Q: The target is an OmpR/PhoB-type domain-containing protein from Enterobacteriaceae: MEYQLHGFMIGREIFLDINEARIFRLPVNKMDSVISFCGVFFNRTMLHLFVYLLVNARSQYVSKDELLINVWEKNELCASTQRLSKVVKNLNNKLSLLGLPKNSIVCVKGSGYILALDDIQPLYSVVDNVDYQYRYR

The starting binder is a nanobody: ELQLVESGGGLVQAGGSLTVSCAASGFTISNANLHWSRQAPGKERELVATIGSSGVMGYADTVKGRFTISRDNAKNTLYLQMNSLKPEDTAMYYCARAGADGSGGAYWGQGTQVTVSG

The two are predicted to dock like this:
């Protein structure tokens, strides 16, 4: 059975759903009936950048040029270092709203970008397996 | 008033199978973002499986190939079919709704205990 990446749990409380382009703070305690939901939508470029970093920049740096190529140029978008830097800043701001560190994505001069996030656990879905295709519910 | 009620837990031998259920009331599950989480004694809660509003299902690496999330829209009920159970799967299992627009918030029920012996 073949699987593809579906999303990530980050810090045991934050779930990124790639298909929905959305990131959620999930409940932590049984007193959760009064916990306010905090969900944040990503635009396409921000989602691609964050997923690329989650796959490639957990234990190693990803260069600026690699990000420009894979997130912008391969998606037929205009690439610039200014645009990359702005998207990273905006992404860090969105992650901080969910309670993750303000500097979740770190740029190190001469090395590139790396995630400063712990407890990253991927979730997987079955390729070509959708609920309405296999079983009506 | 929104409610989620888990049931179907119990004691199962290692290698066995069990299905837990989550009956929802106060909202329609057919296009909701739903998930199963679990918490073992002395451990933090972990996400097990998700089903998105479009019906795409996701699984944690530790359960993929063994667990199946599903929903029955006619019964307004979420399920988790658990096969090839291991002692490490012993936990309280919770269903929850992830709210997207703040209208319902995030909820989970009281949980149902699954104990895998052997």

Where do they meet?

A: The site centres on target strands bearing His6, Phe15, Asp17, Phe24, Leu123 and Tyr124, and a loop that includes Leu26 to Lys30. The nanobody uses both its CDR loops and its framework. Its Tyr59 pairs backbones with target Tyr124, while Leu47 and Trp108 cover largely nonpolar surface. The structures here are modelled and every binding effect is a prediction, with nothing measured.

Q: Take the starting design as the baseline, until a variant beats it. If binder Gly58 to His were the only difference, would binding remain the same?

A: No, it is predicted to decrease sharply. Gly58, in CDR2, grazes target His6 and Tyr124. With histidine, the nanobody cannot be placed reliably, which suggests there is too little room for a ring.

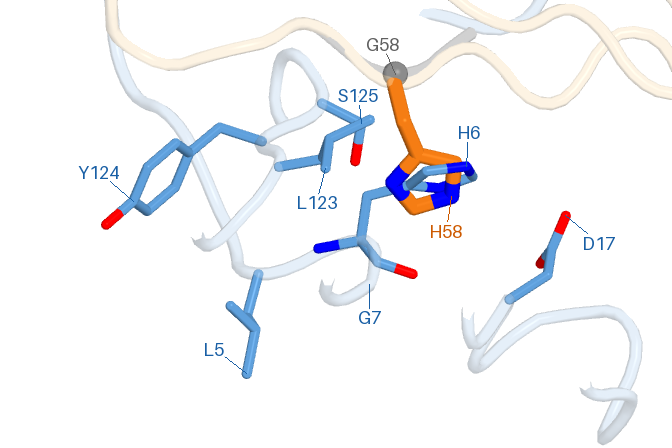
Gly58 to His, overlaid on the earlier pose, with the old side chain gray, the new one orange, and target residues including His6, Leu123 and Tyr124 blue. Here and below, any dashes link polar atoms that lie close in one sampled model; a bond that most other predictions lack is treated as absent in the text.

Q: What is your verdict on binder Gly55 to Ser: a help, a hindrance, or neither?

A: A predicted help, so Ser55 enters the baseline. Neither residue at this CDR2 position keeps a steady hold on the target, so contacts do not explain the gain. Serine may make the loop less flexible.

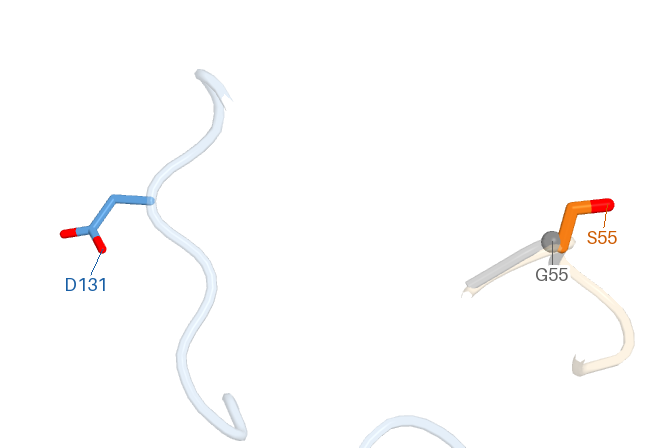
Gly55 to Ser, shown with target Asp131.

Q: With Ser55 in place, which way does binding move, if at all, for Gly58 to His?

A: Steeply downward in the prediction. The glycine lies lightly against target His6, Leu123 and Tyr124, and histidine again leaves no dependable bound arrangement. Ser55 does not appear to relieve the crowding.

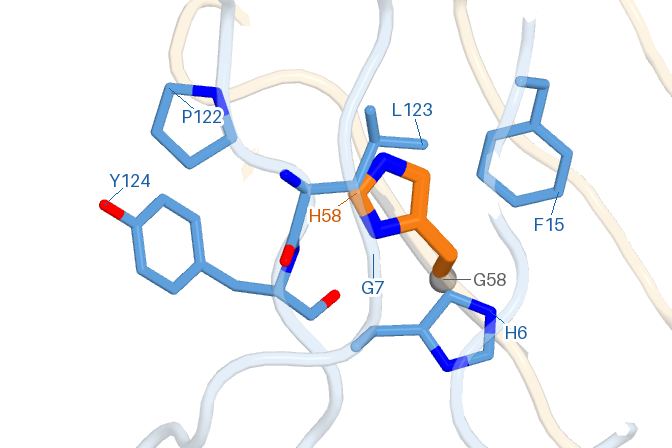
Gly58 to His, overlaid on the earlier pose beside target His6, Phe15, Leu123 and Tyr124.

Q: How would you characterise the impact of binder Val56 to Asn with Gly99 to Met on the bound state?

A: The modelled bound state is destabilised, and neither replacement is kept. In CDR2, Val56 rests on target Asn19, whereas asparagine meets His6 and hydrogen bonds to Asp17. In CDR3, position 99 trades a backbone hydrogen bond to target Arg22 for one to the Arg25 backbone, and binder Ala100 gains contact with target Phe24. These plausible contacts do not explain the decline, and either replacement could be responsible.

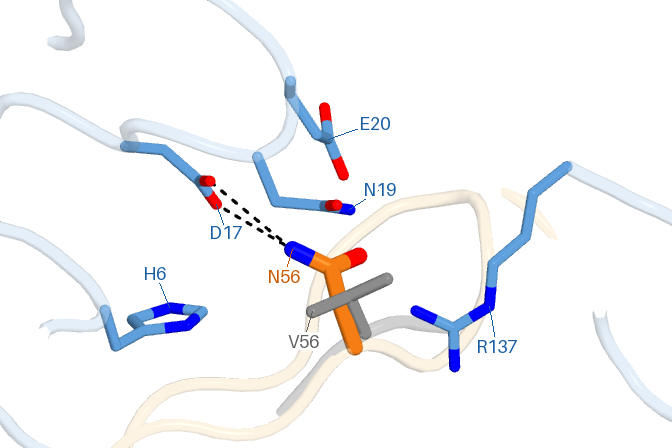
Val56 to Asn, with target residues including His6, Asp17 and Asn19.

Q: If binder Asn33 to Gly and Gly104 to Asn were the only differences, would binding stay the same?

A: No, it is expected to fall a long way, so the baseline stands. Asn33, in CDR1, sits against target Phe24, and glycine gives up that contact. In CDR3, Gly104 skims target Ile35, Ser36 and Phe37, while asparagine only brushes Ser36. Uncovering Phe24 may be costly, though the two effects cannot be separated.

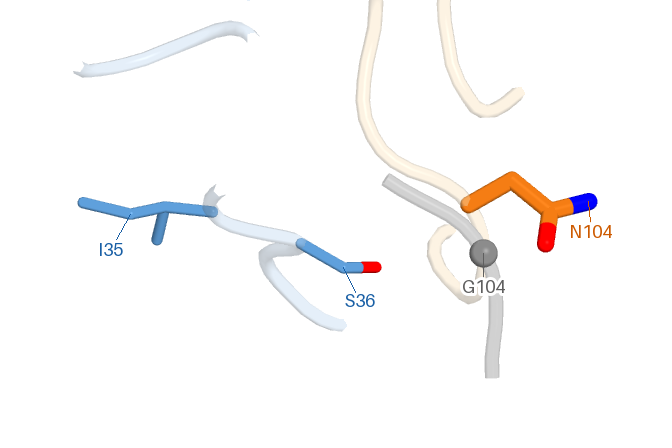
Gly104 to Asn, beside target Ile35 and Ser36.

Q: Is binder Gly58 to Leu a help, a hindrance, or neither?

A: A major hindrance to predicted binding. Leucine presses against target His6, Phe15, Leu123 and Ser125, where glycine makes only glancing contacts, but the nanobody shifts. Binder Leu47 loses target Phe15 and Leu26, and binder Thr50 loses its hydrogen bond to His6. A new backbone hydrogen bond from Leu47 to target Gln121 and contact between Tyr59 and target Tyr3 do not compensate. Bulk here seems to pry apart the surrounding interface, and Gly58 stays.

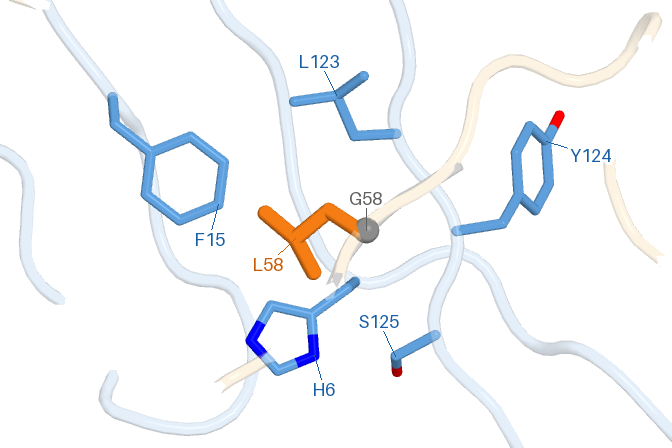
Gly58 to Leu, with the old binder overlaid on the new pose near target His6, Phe15, Leu123 and Ser125.

Q: For binder Met57 to Leu with Asp101 to Met, what is the direction of any change in binding?

A: Downward, by a large computed margin. Met57, in CDR2, brushes target His6, Tyr124 and Ser125, and Asp101, in CDR3, lies against target Phe41. The variant has no reliable placement, so the cause is unresolved and both replacements are dropped.

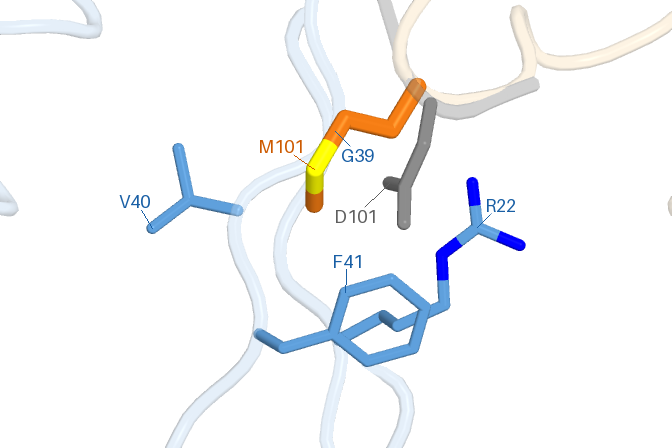
Asp101 to Met, with target Arg22, Gly39, Val40 and Phe41.

Q: How do binder Gly99 to Gln and Tyr107 to Glu, both in CDR3, affect the bound state?

A: It is predicted to be destabilised, leaving the baseline as it is. Gln99 loses glycine's backbone hydrogen bond to target Arg22 and only grazes Phe24. Tyr107 leans on target Ile35, whereas glutamate just reaches Ser33. Binder Ala100 gains target Phe24, but binder Val56 loses Asn19. A carboxylate is probably a poor substitute for a ring beside isoleucine, although that replacement is not isolated.

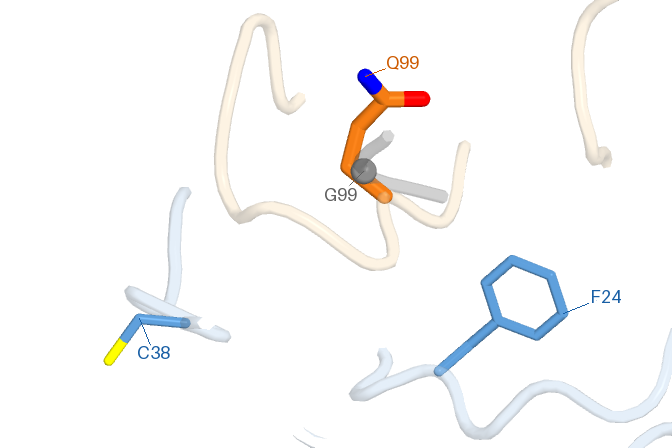
Gly99 to Gln, beside target Phe24 and Cys38.

Q: Would binding be unchanged with only binder Tyr59 to Ile and Gly99 to Arg?

A: No, predicted binding drops greatly, and the pair is discarded. In the baseline, these positions make backbone hydrogen bonds to target Tyr124 and Arg22 respectively. The variant settles into no trustworthy pose. Side chains can alter backbone geometry, so either replacement might disturb those bonds.

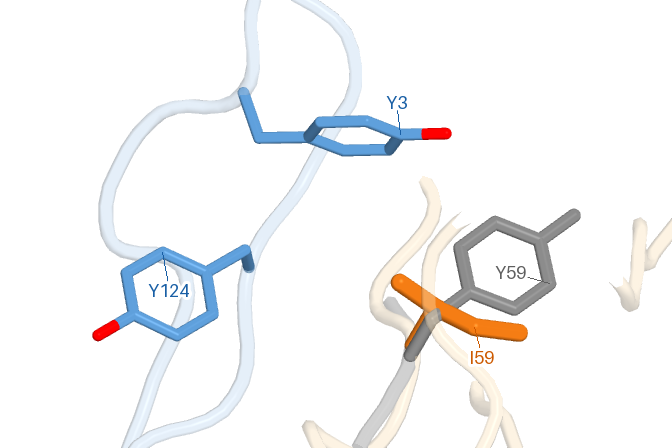
Tyr59 to Ile, with target Tyr3 and Tyr124.

Q: What is your verdict on binder Met57 to Tyr alone?

A: A severe hindrance in the prediction, so Met57 remains. Its light contacts with target His6, Tyr124 and Ser125 give way to an uncertain placement, as in the variant containing Leu57. Perhaps a flexible, unbranched chain fits where a ring or branch does not.

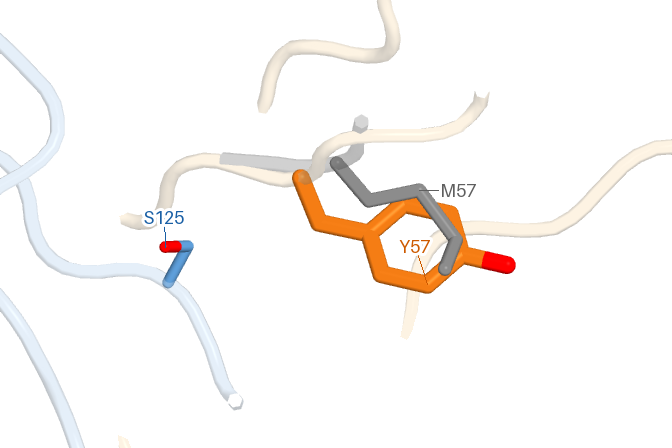
Met57 to Tyr, beside target Ser125.

Q: For binder Asn33 to Tyr with Val56 to Arg, does binding move in either direction?

A: Upward: predicted binding improves, and both join the baseline. Where Asn33 rests only on target Phe24, tyrosine also reaches Phe15, Asp17 and Glu20, and hydrogen bonds to Asp17. Arg56 keeps valine's contact with target Asn19 and adds His6. A ring tipped with a hydroxyl seems well matched to phenylalanines beside an acid, but the credit belongs to the pair.

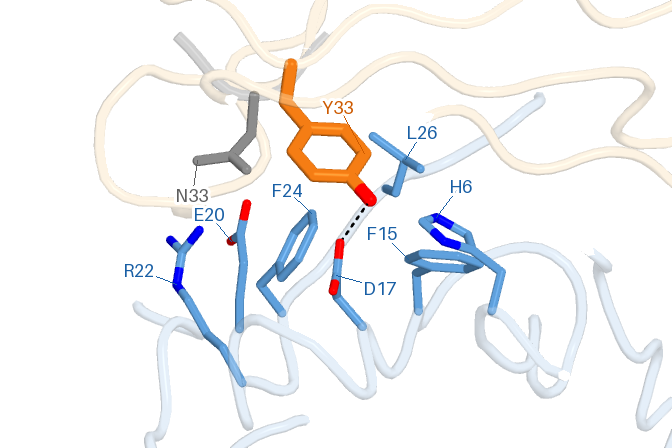
Asn33 to Tyr, among target residues including Phe15, Asp17, Glu20 and Phe24.

Q: What impact do binder Gly102 to Tyr and Gly104 to Leu have on the bound state?

A: Its computed stability is essentially unaltered, and both CDR3 glycines stay. Gly102 skims target Arg22, Cys38 and Gly39, while tyrosine sits firmly against Arg22, Phe24 and Cys38. Position 104 has no lasting contact either way. Added contact need not bring a net gain.

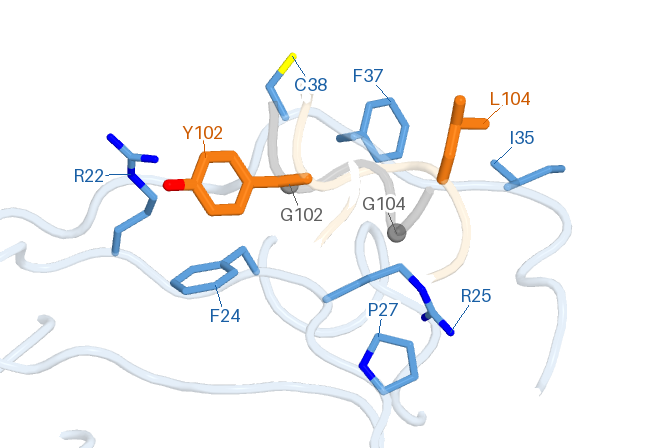
Gly102 to Tyr and Gly104 to Leu, with target residues including Arg22, Phe24 and Cys38.

Q: If binder Gly99 to Pro and Ala100 to Arg were the only differences, would binding remain the same?

A: No, it is predicted to increase, making this the baseline. Before these replacements, neither position steadily engages the target, as Gly99's earlier bond to Arg22 is already absent. Proline nestles against target Arg25, Pro27 and Cys38, while Arg100 merely brushes Cys38. Proline's compact ring may both fill space and stiffen CDR3, though arginine could contribute too.

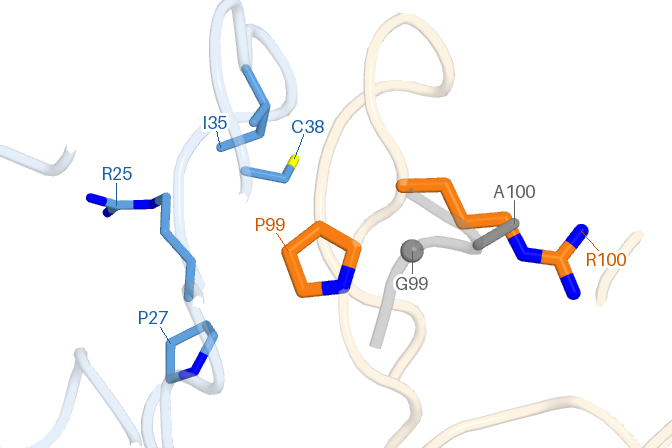
Gly99 to Pro and Ala100 to Arg, with target Arg25, Pro27, Ile35 and Cys38.

Q: Do binder Ser55 to Gly and Asp101 to Pro help, hinder, or do neither?

A: They hinder predicted binding and are not kept. Asp101 now touches target Cys38 and hydrogen bonds to its backbone; proline retains the touch without the bond. Binder His35 also loses its hydrogen bond to the target Pro27 backbone, although binder Trp108 gains target Ser33. Position 55 still has no steady contact, but undoing the earlier helpful serine may add to the cost.

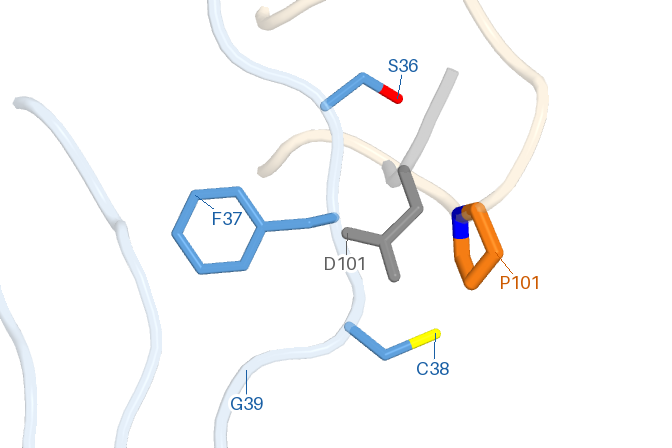
Asp101 to Pro, beside target Ser36, Phe37, Cys38 and Gly39.

Q: For binder Tyr33 to Gln with Ala98 to Trp, which way does any change in binding go?

A: Downward: modelled binding deteriorates greatly, and the baseline holds. Tyr33 lies against target Phe15, Asp17, Phe24 and Leu26 and hydrogen bonds to Asp17, whereas glutamine scarcely reaches Asp17 and Phe24. In CDR3, Ala98 skims target Phe24, Arg25 and Leu26, while tryptophan presses on Phe15 and Leu26. Binder His35 loses its hold on target Pro27 and Val28, and binder Arg45 loses its bond to the Val28 backbone. Both the missing tyrosine ring and crowding by tryptophan are plausible causes.

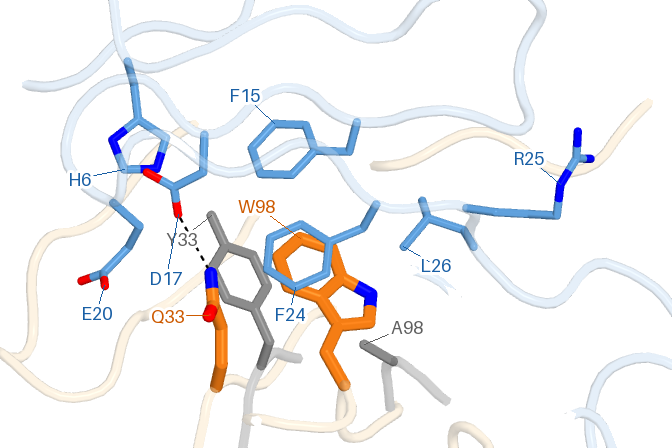
Tyr33 to Gln and Ala98 to Trp, with target residues including Phe15, Asp17, Phe24 and Leu26.

Q: Which design comes out best overall?

A: The one carrying Tyr33, Ser55, Arg56, Pro99 and Arg100. It is predicted to bind far better than the start, with a confidently modelled interface: ELQLVESGGGLVQAGGSLTVSCAASGFTISNAYLHWSRQAPGKERELVATIGSSSRMGYADTVKGRFTISRDNAKNTLYLQMNSLKPEDTAMYYCARAPRDGSGGAYWGQGTQVTVSG

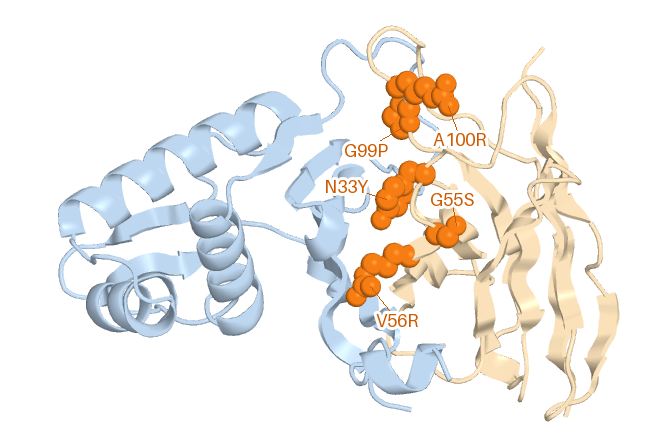
The whole final complex, with the target pale blue, the binder pale orange, and side chains that differ from the start as orange spheres.

Q: What does this target want from a binder?

A: The predictions favor a broad framework contact. Nonpolar Leu47 covers target Met9, Phe15, Val28 and Leu123, Trp108 lies along target Pro27 to Lys30, and Glu44 forms a salt bridge with target Arg12. Binder His35, Arg45 and Tyr59 hydrogen bond to the target backbone at Pro27, Val28 and Tyr124.

In the binder's loops, they favor an aromatic hydrogen bond donor at 33 together with arginine at 56, proline at 99 together with arginine at 100, serine at 55, and probably an acceptor such as aspartate at 101. They argue for keeping Met57 and Gly58, and against bulk that gains local contact at the expense of the surrounding interface.